# Mutating a minibinder against a bacterial glycosyltransferase family 9 protein

Target sequence: MADEVDDLLIGHGVEPGFVLLIPGASAGHAGKRWPCFAELAERLRDHNIQPVTVPGPADLAQCLALPGKMLVSEDGYLDYFALAGVAQRAAFVIGNDTGPTHIAAHLGRPGLALFGGHTAPQTTGIQHTGFSWLEAHDLAEITLETVWRKFVNMRGG

Starting binder: MPSFILRAIIKMDDEDIRNAFRNNGIADLSEEQIDRFLEKKRELEEKGLSDDEIEKELDKLIEEMQ

Co-folded model of the target and the binder:
């Protein structure tokens, strides 16, 4: 059993260089979901970058509808260790202010977190990671072009 | 298709269902087969079947189309 996460990625057709998207939010916090993840996923594919998601129960439907690869096991949702393993292999992570995004940030991955108006990014500890962030009073004010430009600049290409 | 995925799909609206089949490779269905899936789902809902019954019938339909 060399590496279950690597086997999972191969089994789903996920190649090195993928971007992990974390488009969901906790139940009851729909206002913490950035509205342009589908457009972002499509633009990633247009630039030959695989968008990848790891759904939980609260965002399965959203992940199903997004362009890219959605990672699950035969028996259900990935556990915390598998999610962390996927994040460790992602070239970049873009996500809402939610647990999985912070896991990726504290694992030392490069990434971008999107914050709405009632969360101060500095209270989350994200400033001590390799992540950058964007914030707005309303997440809808963060445009696809703003996120894309930030992503390209951080990636160097 | 894992049953937890099909359970989620039957609760989605038609546009999201189309996108799920087109984008994620959860089943290899043509546009015509997606249309048949949605027509069957509507038929079963109009008959008043439970979600479990709808899931079962739609799973059979997917197998028949592959």

All structures and outcomes here are computed predictions, not laboratory measurements.

## Mutant 1

Together, p.Phe4Gln and p.Ile5Val are predicted to impair binding, so the starting binder remains the working design. In its first helix, Phe4 rests against target Leu60, Val72, Gly76 and Tyr77, and Ile5 against target Leu64. The mutant cannot be placed reliably, perhaps because a polar amide and a shorter side chain cover this largely hydrophobic surface less well.

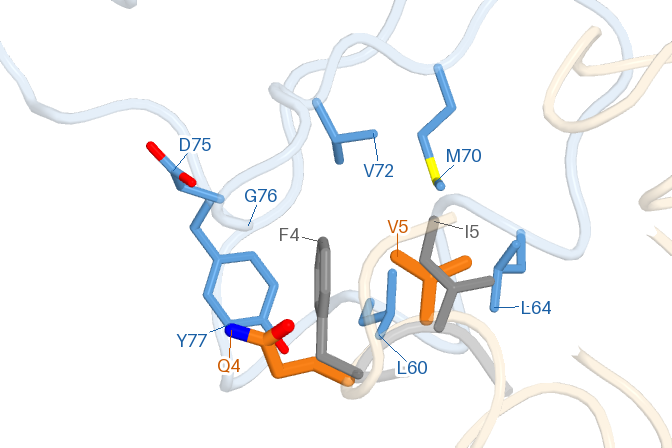
Mutations p.Phe4Gln and p.Ile5Val, with old side chains gray, new ones orange, and target residues including Leu60, Leu64 and Tyr77 blue. Each close-up shows one of several predicted models, with close polar atoms joined by dashes; the discussion ignores those that don't recur across predictions.

## Mutant 2

With p.Asn19Lys, predicted affinity rises, and the mutation is kept. At this position in the binder's second helix, both side chains touch target Ala65, while binder Asn23 loses its hydrogen bond to that residue's backbone. Lysine adds length and positive charge, but the contacts do not explain the gain.

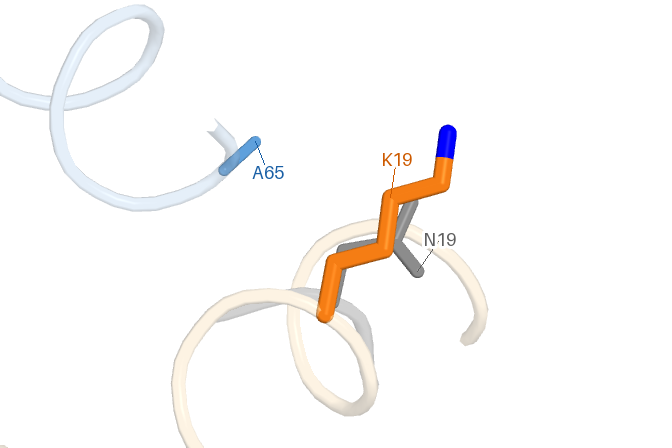
Mutation p.Asn19Lys beside target Ala65.

## Mutant 3

Combining p.Phe4Arg, p.Gly25His and p.Leu38Val is predicted to improve binding, and all three enter the working design. Binder Arg4 retains only Tyr77 among phenylalanine's target partners. In a binder loop where glycine had no stable contact, His25 lies against target Leu64 and hydrogen-bonds to the Leu66 backbone. Position 38, in the binder's third helix, has no lasting contact either way.

The binder also shifts: its Pro2 gains target Val72, Glu74 and Gly76, while its Ile5, Ala8 and Asp16 lose target Leu64, Leu60 and Ala65, respectively. This comparison cannot credit any single mutation.

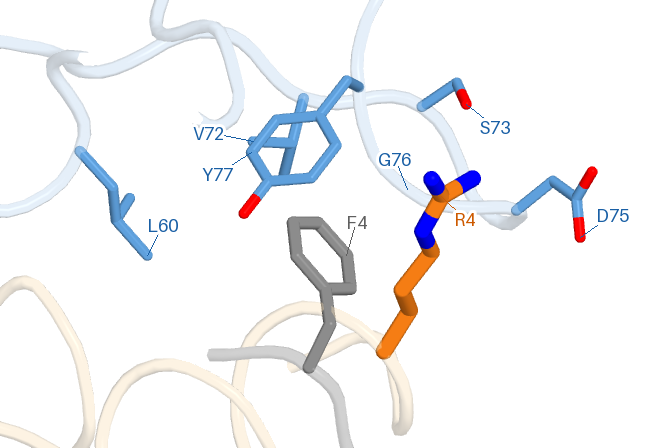
Mutation p.Phe4Arg with target Leu60, Val72, Gly76 and Tyr77.

## Mutant 4

The reversion p.His25Gly sharply lowers predicted affinity, so histidine stays. Without its packing against target Leu64 and its bond to the Leu66 backbone, no dependable binding arrangement emerges. Binder His25 appears to anchor the current design, and glycine may also loosen the loop.

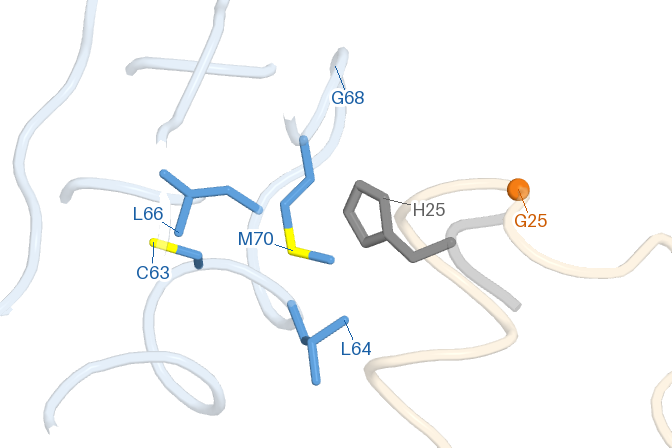
Mutation p.His25Gly, overlaid on the earlier pose, near target Leu64 and Leu66.

## Mutant 5

Introducing p.Asn23Leu is predicted to impair binding severely, and it is dropped. Asn23, in the binder's second helix, hydrogen-bonds to the backbone of target Leu64 and Ala65 and touches Leu66 and Pro67. Leucine touches target Ala65, Leu66 and Pro67, but its side chain cannot hydrogen-bond, which probably explains the cost. Binder Met12 also loses target Ala61.

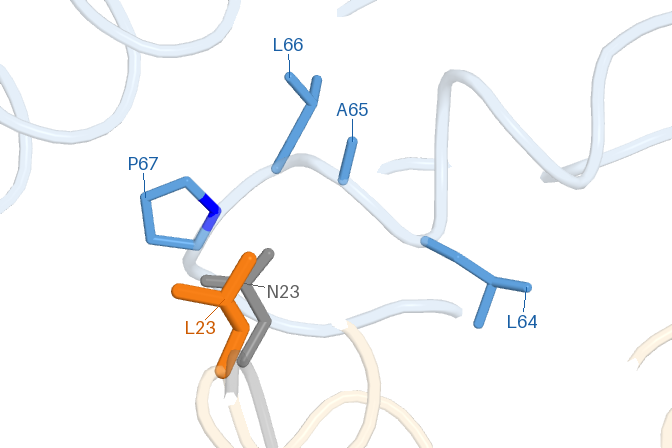
Mutation p.Asn23Leu with target Leu64, Ala65, Leu66 and Pro67.

## Mutant 6

With p.Pro2Val, p.Arg4Trp and p.Asn23Asp, predicted affinity falls steeply, and none is kept. Binder Val2 holds only target Glu74. Binder Trp4 spreads over target Val72, Asp75, Gly76 and Tyr77 and bonds to the backbone of Ser73 and Glu74. Binder Asp23 forms a salt bridge with target Arg45 but lacks asparagine's backbone bonds.

The pose shifts, moving binder Ile5 from target Leu60, Gly76 and Tyr77 to Leu64. Losing the hydrogen-bond donor at binder position 23 may outweigh the new contacts, though the three effects cannot be separated.

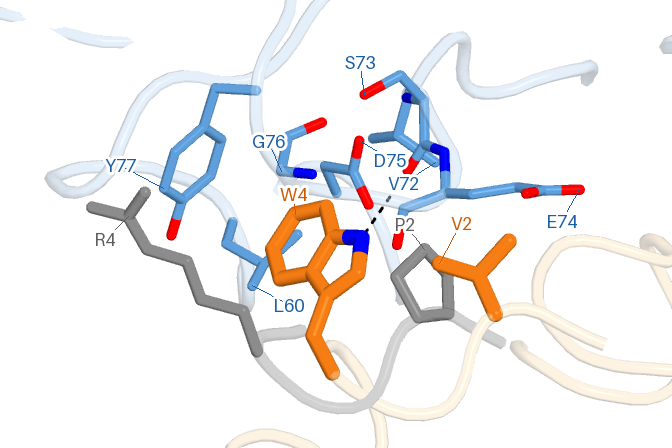
Mutations p.Arg4Trp and p.Pro2Val with target Val72 through Tyr77.

## Mutant 7

The pair p.Arg7Gln and p.Ile26Val raises predicted affinity and joins the working design. Neither binder position, one in the first helix and one in a loop, steadily touches the target before or after, so contacts leave the gain unexplained.

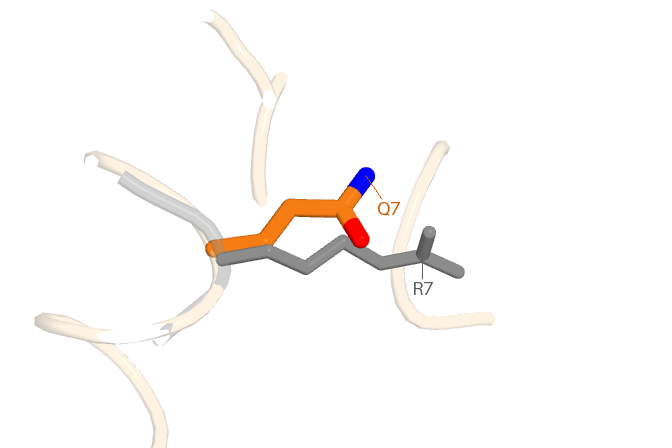
Mutation p.Arg7Gln, with no target residue near enough to draw.

## Mutant 8

Together, p.Lys19Arg, p.Ala20Pro and p.Asn23Thr are predicted to impair binding greatly and are discarded. In the working design, Lys19 meets target Ala65, Ala20 meets target Leu64, and Asn23 bonds to the backbone of both. The mutant's placement is uncertain. Proline may disrupt the second helix, and threonine may be too short to preserve those bonds.

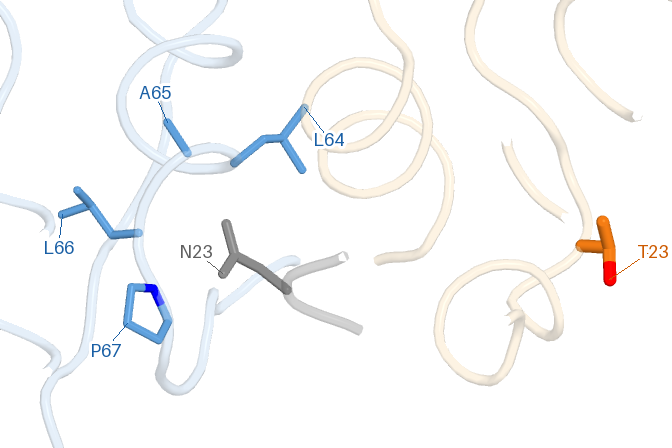
Mutation p.Asn23Thr, overlaid on the earlier pose, with target Leu64 through Pro67.

## Mutant 9

After p.Asp16Asn, predicted affinity falls sharply, so aspartate is retained. Asp16, in the binder's second helix, only grazes target Ala61, whereas neutral asparagine settles against Ala65. Binder Arg4 gains bonds to the backbone of target Ser73 and Gly76, but binder Pro2 loses target Val72, Glu74 and Gly76. Removing a peripheral charge may therefore alter how the whole binder sits.

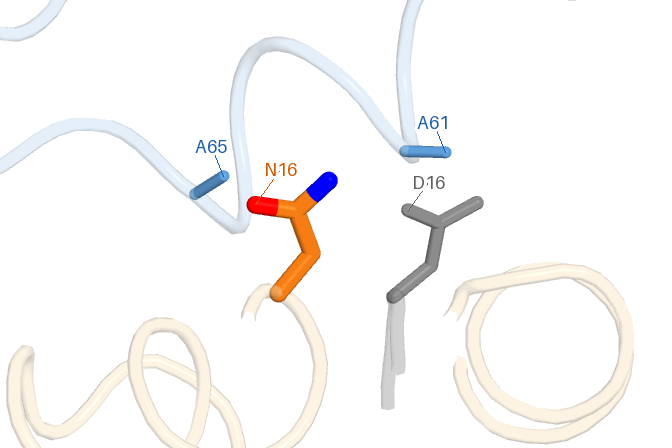
Mutation p.Asp16Asn near target Ala61 and Ala65.

## Mutant 10

The mutation p.His25Asn is predicted to impair binding heavily and is set aside. Asparagine keeps histidine's contacts with target Leu64 and Leu66 and adds bonds to the backbone of Cys63 and Leu64. However, binder Ile5, Ile9 and Met12 lose target Gly76, Leu64 and Ala61, respectively. The extra hydrogen bonds seem to come at the expense of packing elsewhere.

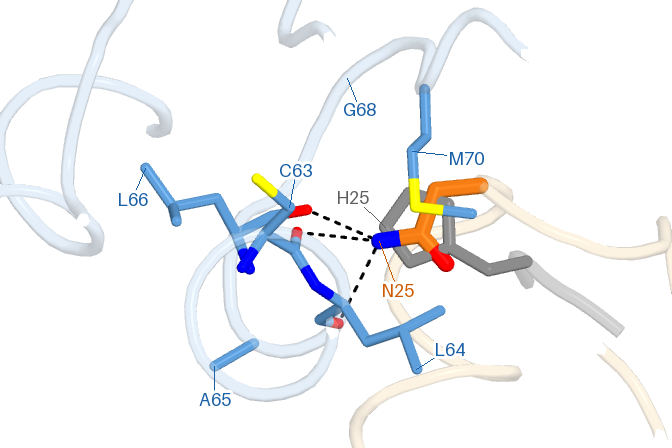
Mutation p.His25Asn with target Cys63, Leu64 and Leu66.

## Mutant 11

With p.Pro2His, p.Ile9Tyr and p.Asn23Arg, predicted affinity falls far below that of the working design, which stands. Binder Pro2 normally meets target Val72, Glu74 and Gly76, while binder Ile9 and Asn23 both engage target Leu64. The larger replacements could crowd these sites, but there is no trustworthy pose to confirm it.

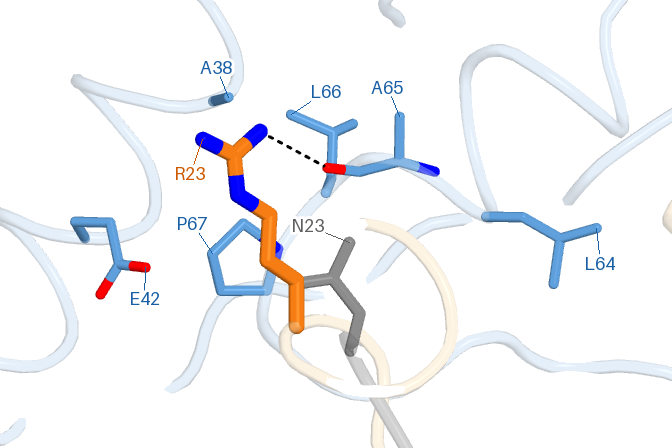
Mutation p.Asn23Arg with target Ala38, Glu42 and Leu64 through Pro67.

## Mutant 12

On its own, p.Lys19Trp is predicted to impair binding severely, so lysine stays. Lysine lies against target Ala65, whereas the mutant finds no convincing position on the target. A bulky, rigid ring may fit poorly where a flexible chain sat.

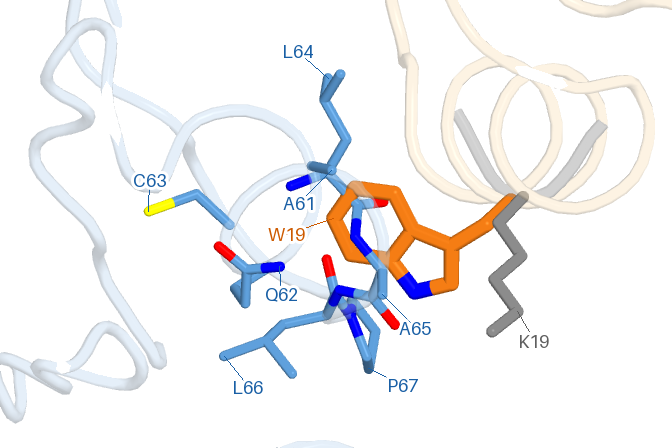
Mutation p.Lys19Trp, overlaid on the earlier pose, with target Ala61 through Pro67.

## Mutant 13

Combining p.Pro2Lys, p.Lys19Ser and p.His25Gly brings a large fall in predicted affinity, and none carries forward. The replaced residues contact the target around Val72, Ala65 and Leu64, respectively, and the mutant's contacts are unresolved. Removing binder His25 is already costly in mutant 4, so it may suffice here.

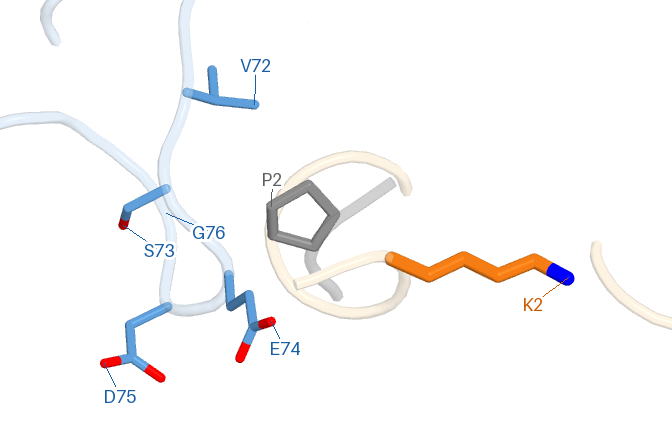
Mutation p.Pro2Lys, overlaid on the earlier pose, with target Val72 through Gly76.

## Mutant 14

The set p.Ile5Arg, p.Lys19Met and p.His25Leu is predicted to impair binding greatly and is rejected. No reliable pose results. Arginine may force a charge into the patch that binder Ile5 covers, formed by target Leu60, Val72, Gly76 and Tyr77. Methionine removes the charge beside target Ala65, and leucine cannot reproduce histidine's bond to target Leu66.

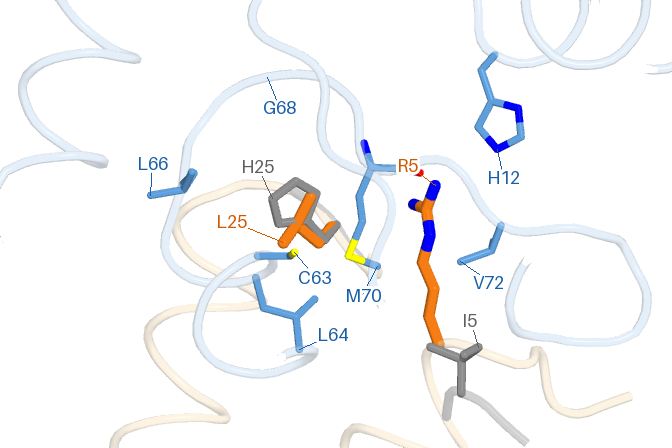
Mutations p.Ile5Arg and p.His25Leu, overlaid on the earlier pose, with target Leu64, Leu66 and Val72.

## Mutant 15

When p.Ala20Val accompanies p.His25Asn, predicted affinity falls steeply, leaving the working design unchanged. Both original residues touch target Leu64, and the mutant cannot be positioned with confidence. Valine is bulkier and less suited to helices than alanine, but p.His25Asn is damaging alone, so valine's share is unknown.

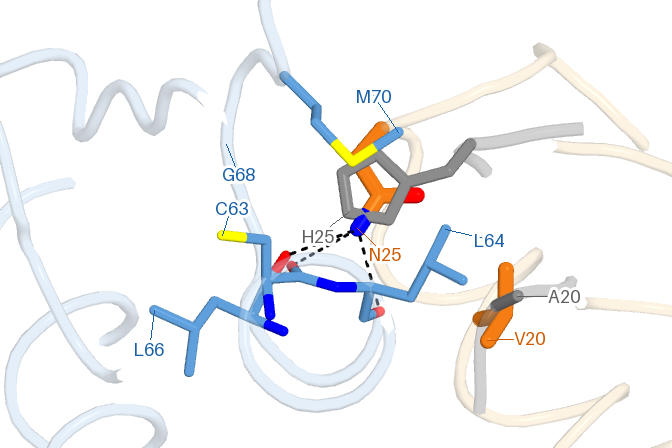
Mutations p.His25Asn and p.Ala20Val with target Cys63, Leu64 and Leu66.

## Mutant 16

By itself, p.Lys19Arg is predicted to impair binding and is not kept. Arginine preserves the contact with target Ala65 and reaches Ala38. Binder Ala8, Asp16 and Asn23 gain contacts too, but binder Pro2 leaves target Val72, Glu74 and Gly76, as in mutant 9. Since both side chains are positive, shape probably matters here.

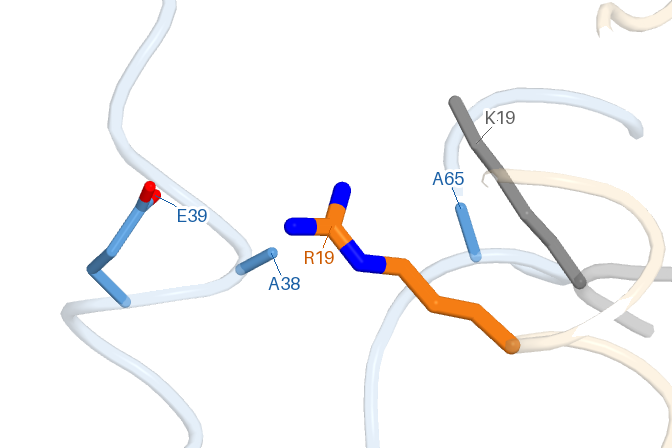
Mutation p.Lys19Arg with target Ala38, Glu39 and Ala65.

## Mutant 17

With p.Met12Phe, p.Ala20Ile and p.Asn23His, predicted affinity falls sharply, and all are dropped. The original residues converge on target Leu64, binder Met12 and Ala20 through packing and Asn23 through a backbone bond. Enlarging all three may overcrowd the site, although the mutant's pose is too uncertain to tell.

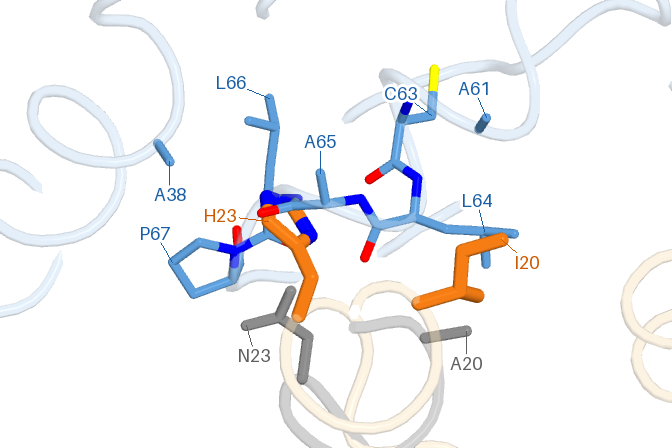
Mutations p.Asn23His and p.Ala20Ile, overlaid on the earlier pose, with target Leu64 through Pro67.

## What the target favors

The best design is mutant 7, carrying p.Phe4Arg, p.Arg7Gln, p.Asn19Lys, p.Gly25His, p.Ile26Val and p.Leu38Val. Its interface is confidently modelled, and its predicted binding is far better than the starting binder's.

Final sequence: MPSRILQAIIKMDDEDIRKAFRNNHVADLSEEQIDRFVEKKRELEEKGLSDDEIEKELDKLIEEMQ

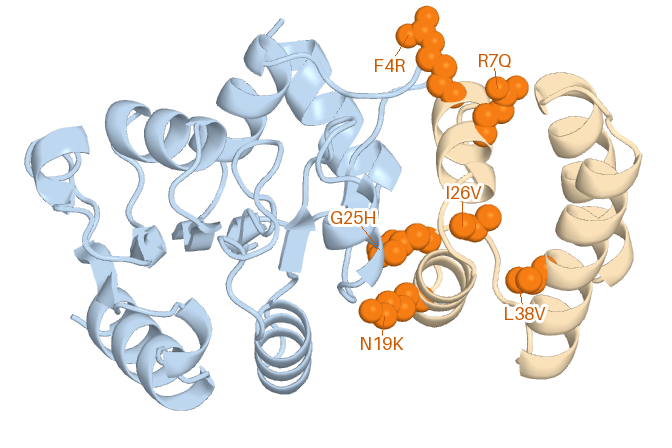
The final complex, with the target pale blue, the binder pale orange and side chains changed from the start as orange spheres.

The predictions favor nonpolar packing around target Leu64, supplied by binder Ile9, Met12 and a small Ala20. Binder Pro2 and Ile5 cover a second patch around target Val72 and Gly76. None of these five is mutated alone, so their individual requirements remain tentative.

Single mutations give firmer support to three binder side chains: the Asn23 amide, which bonds to target backbone; the His25 ring, which both packs and bonds; and the flexible Lys19 beside target Ala65. Binder Asp16 is also preferred to asparagine despite minimal contact.

The predictions argue against removing those backbone bonds, placing bulkier groups at binder position 19, or gaining local contacts at the cost of packing elsewhere.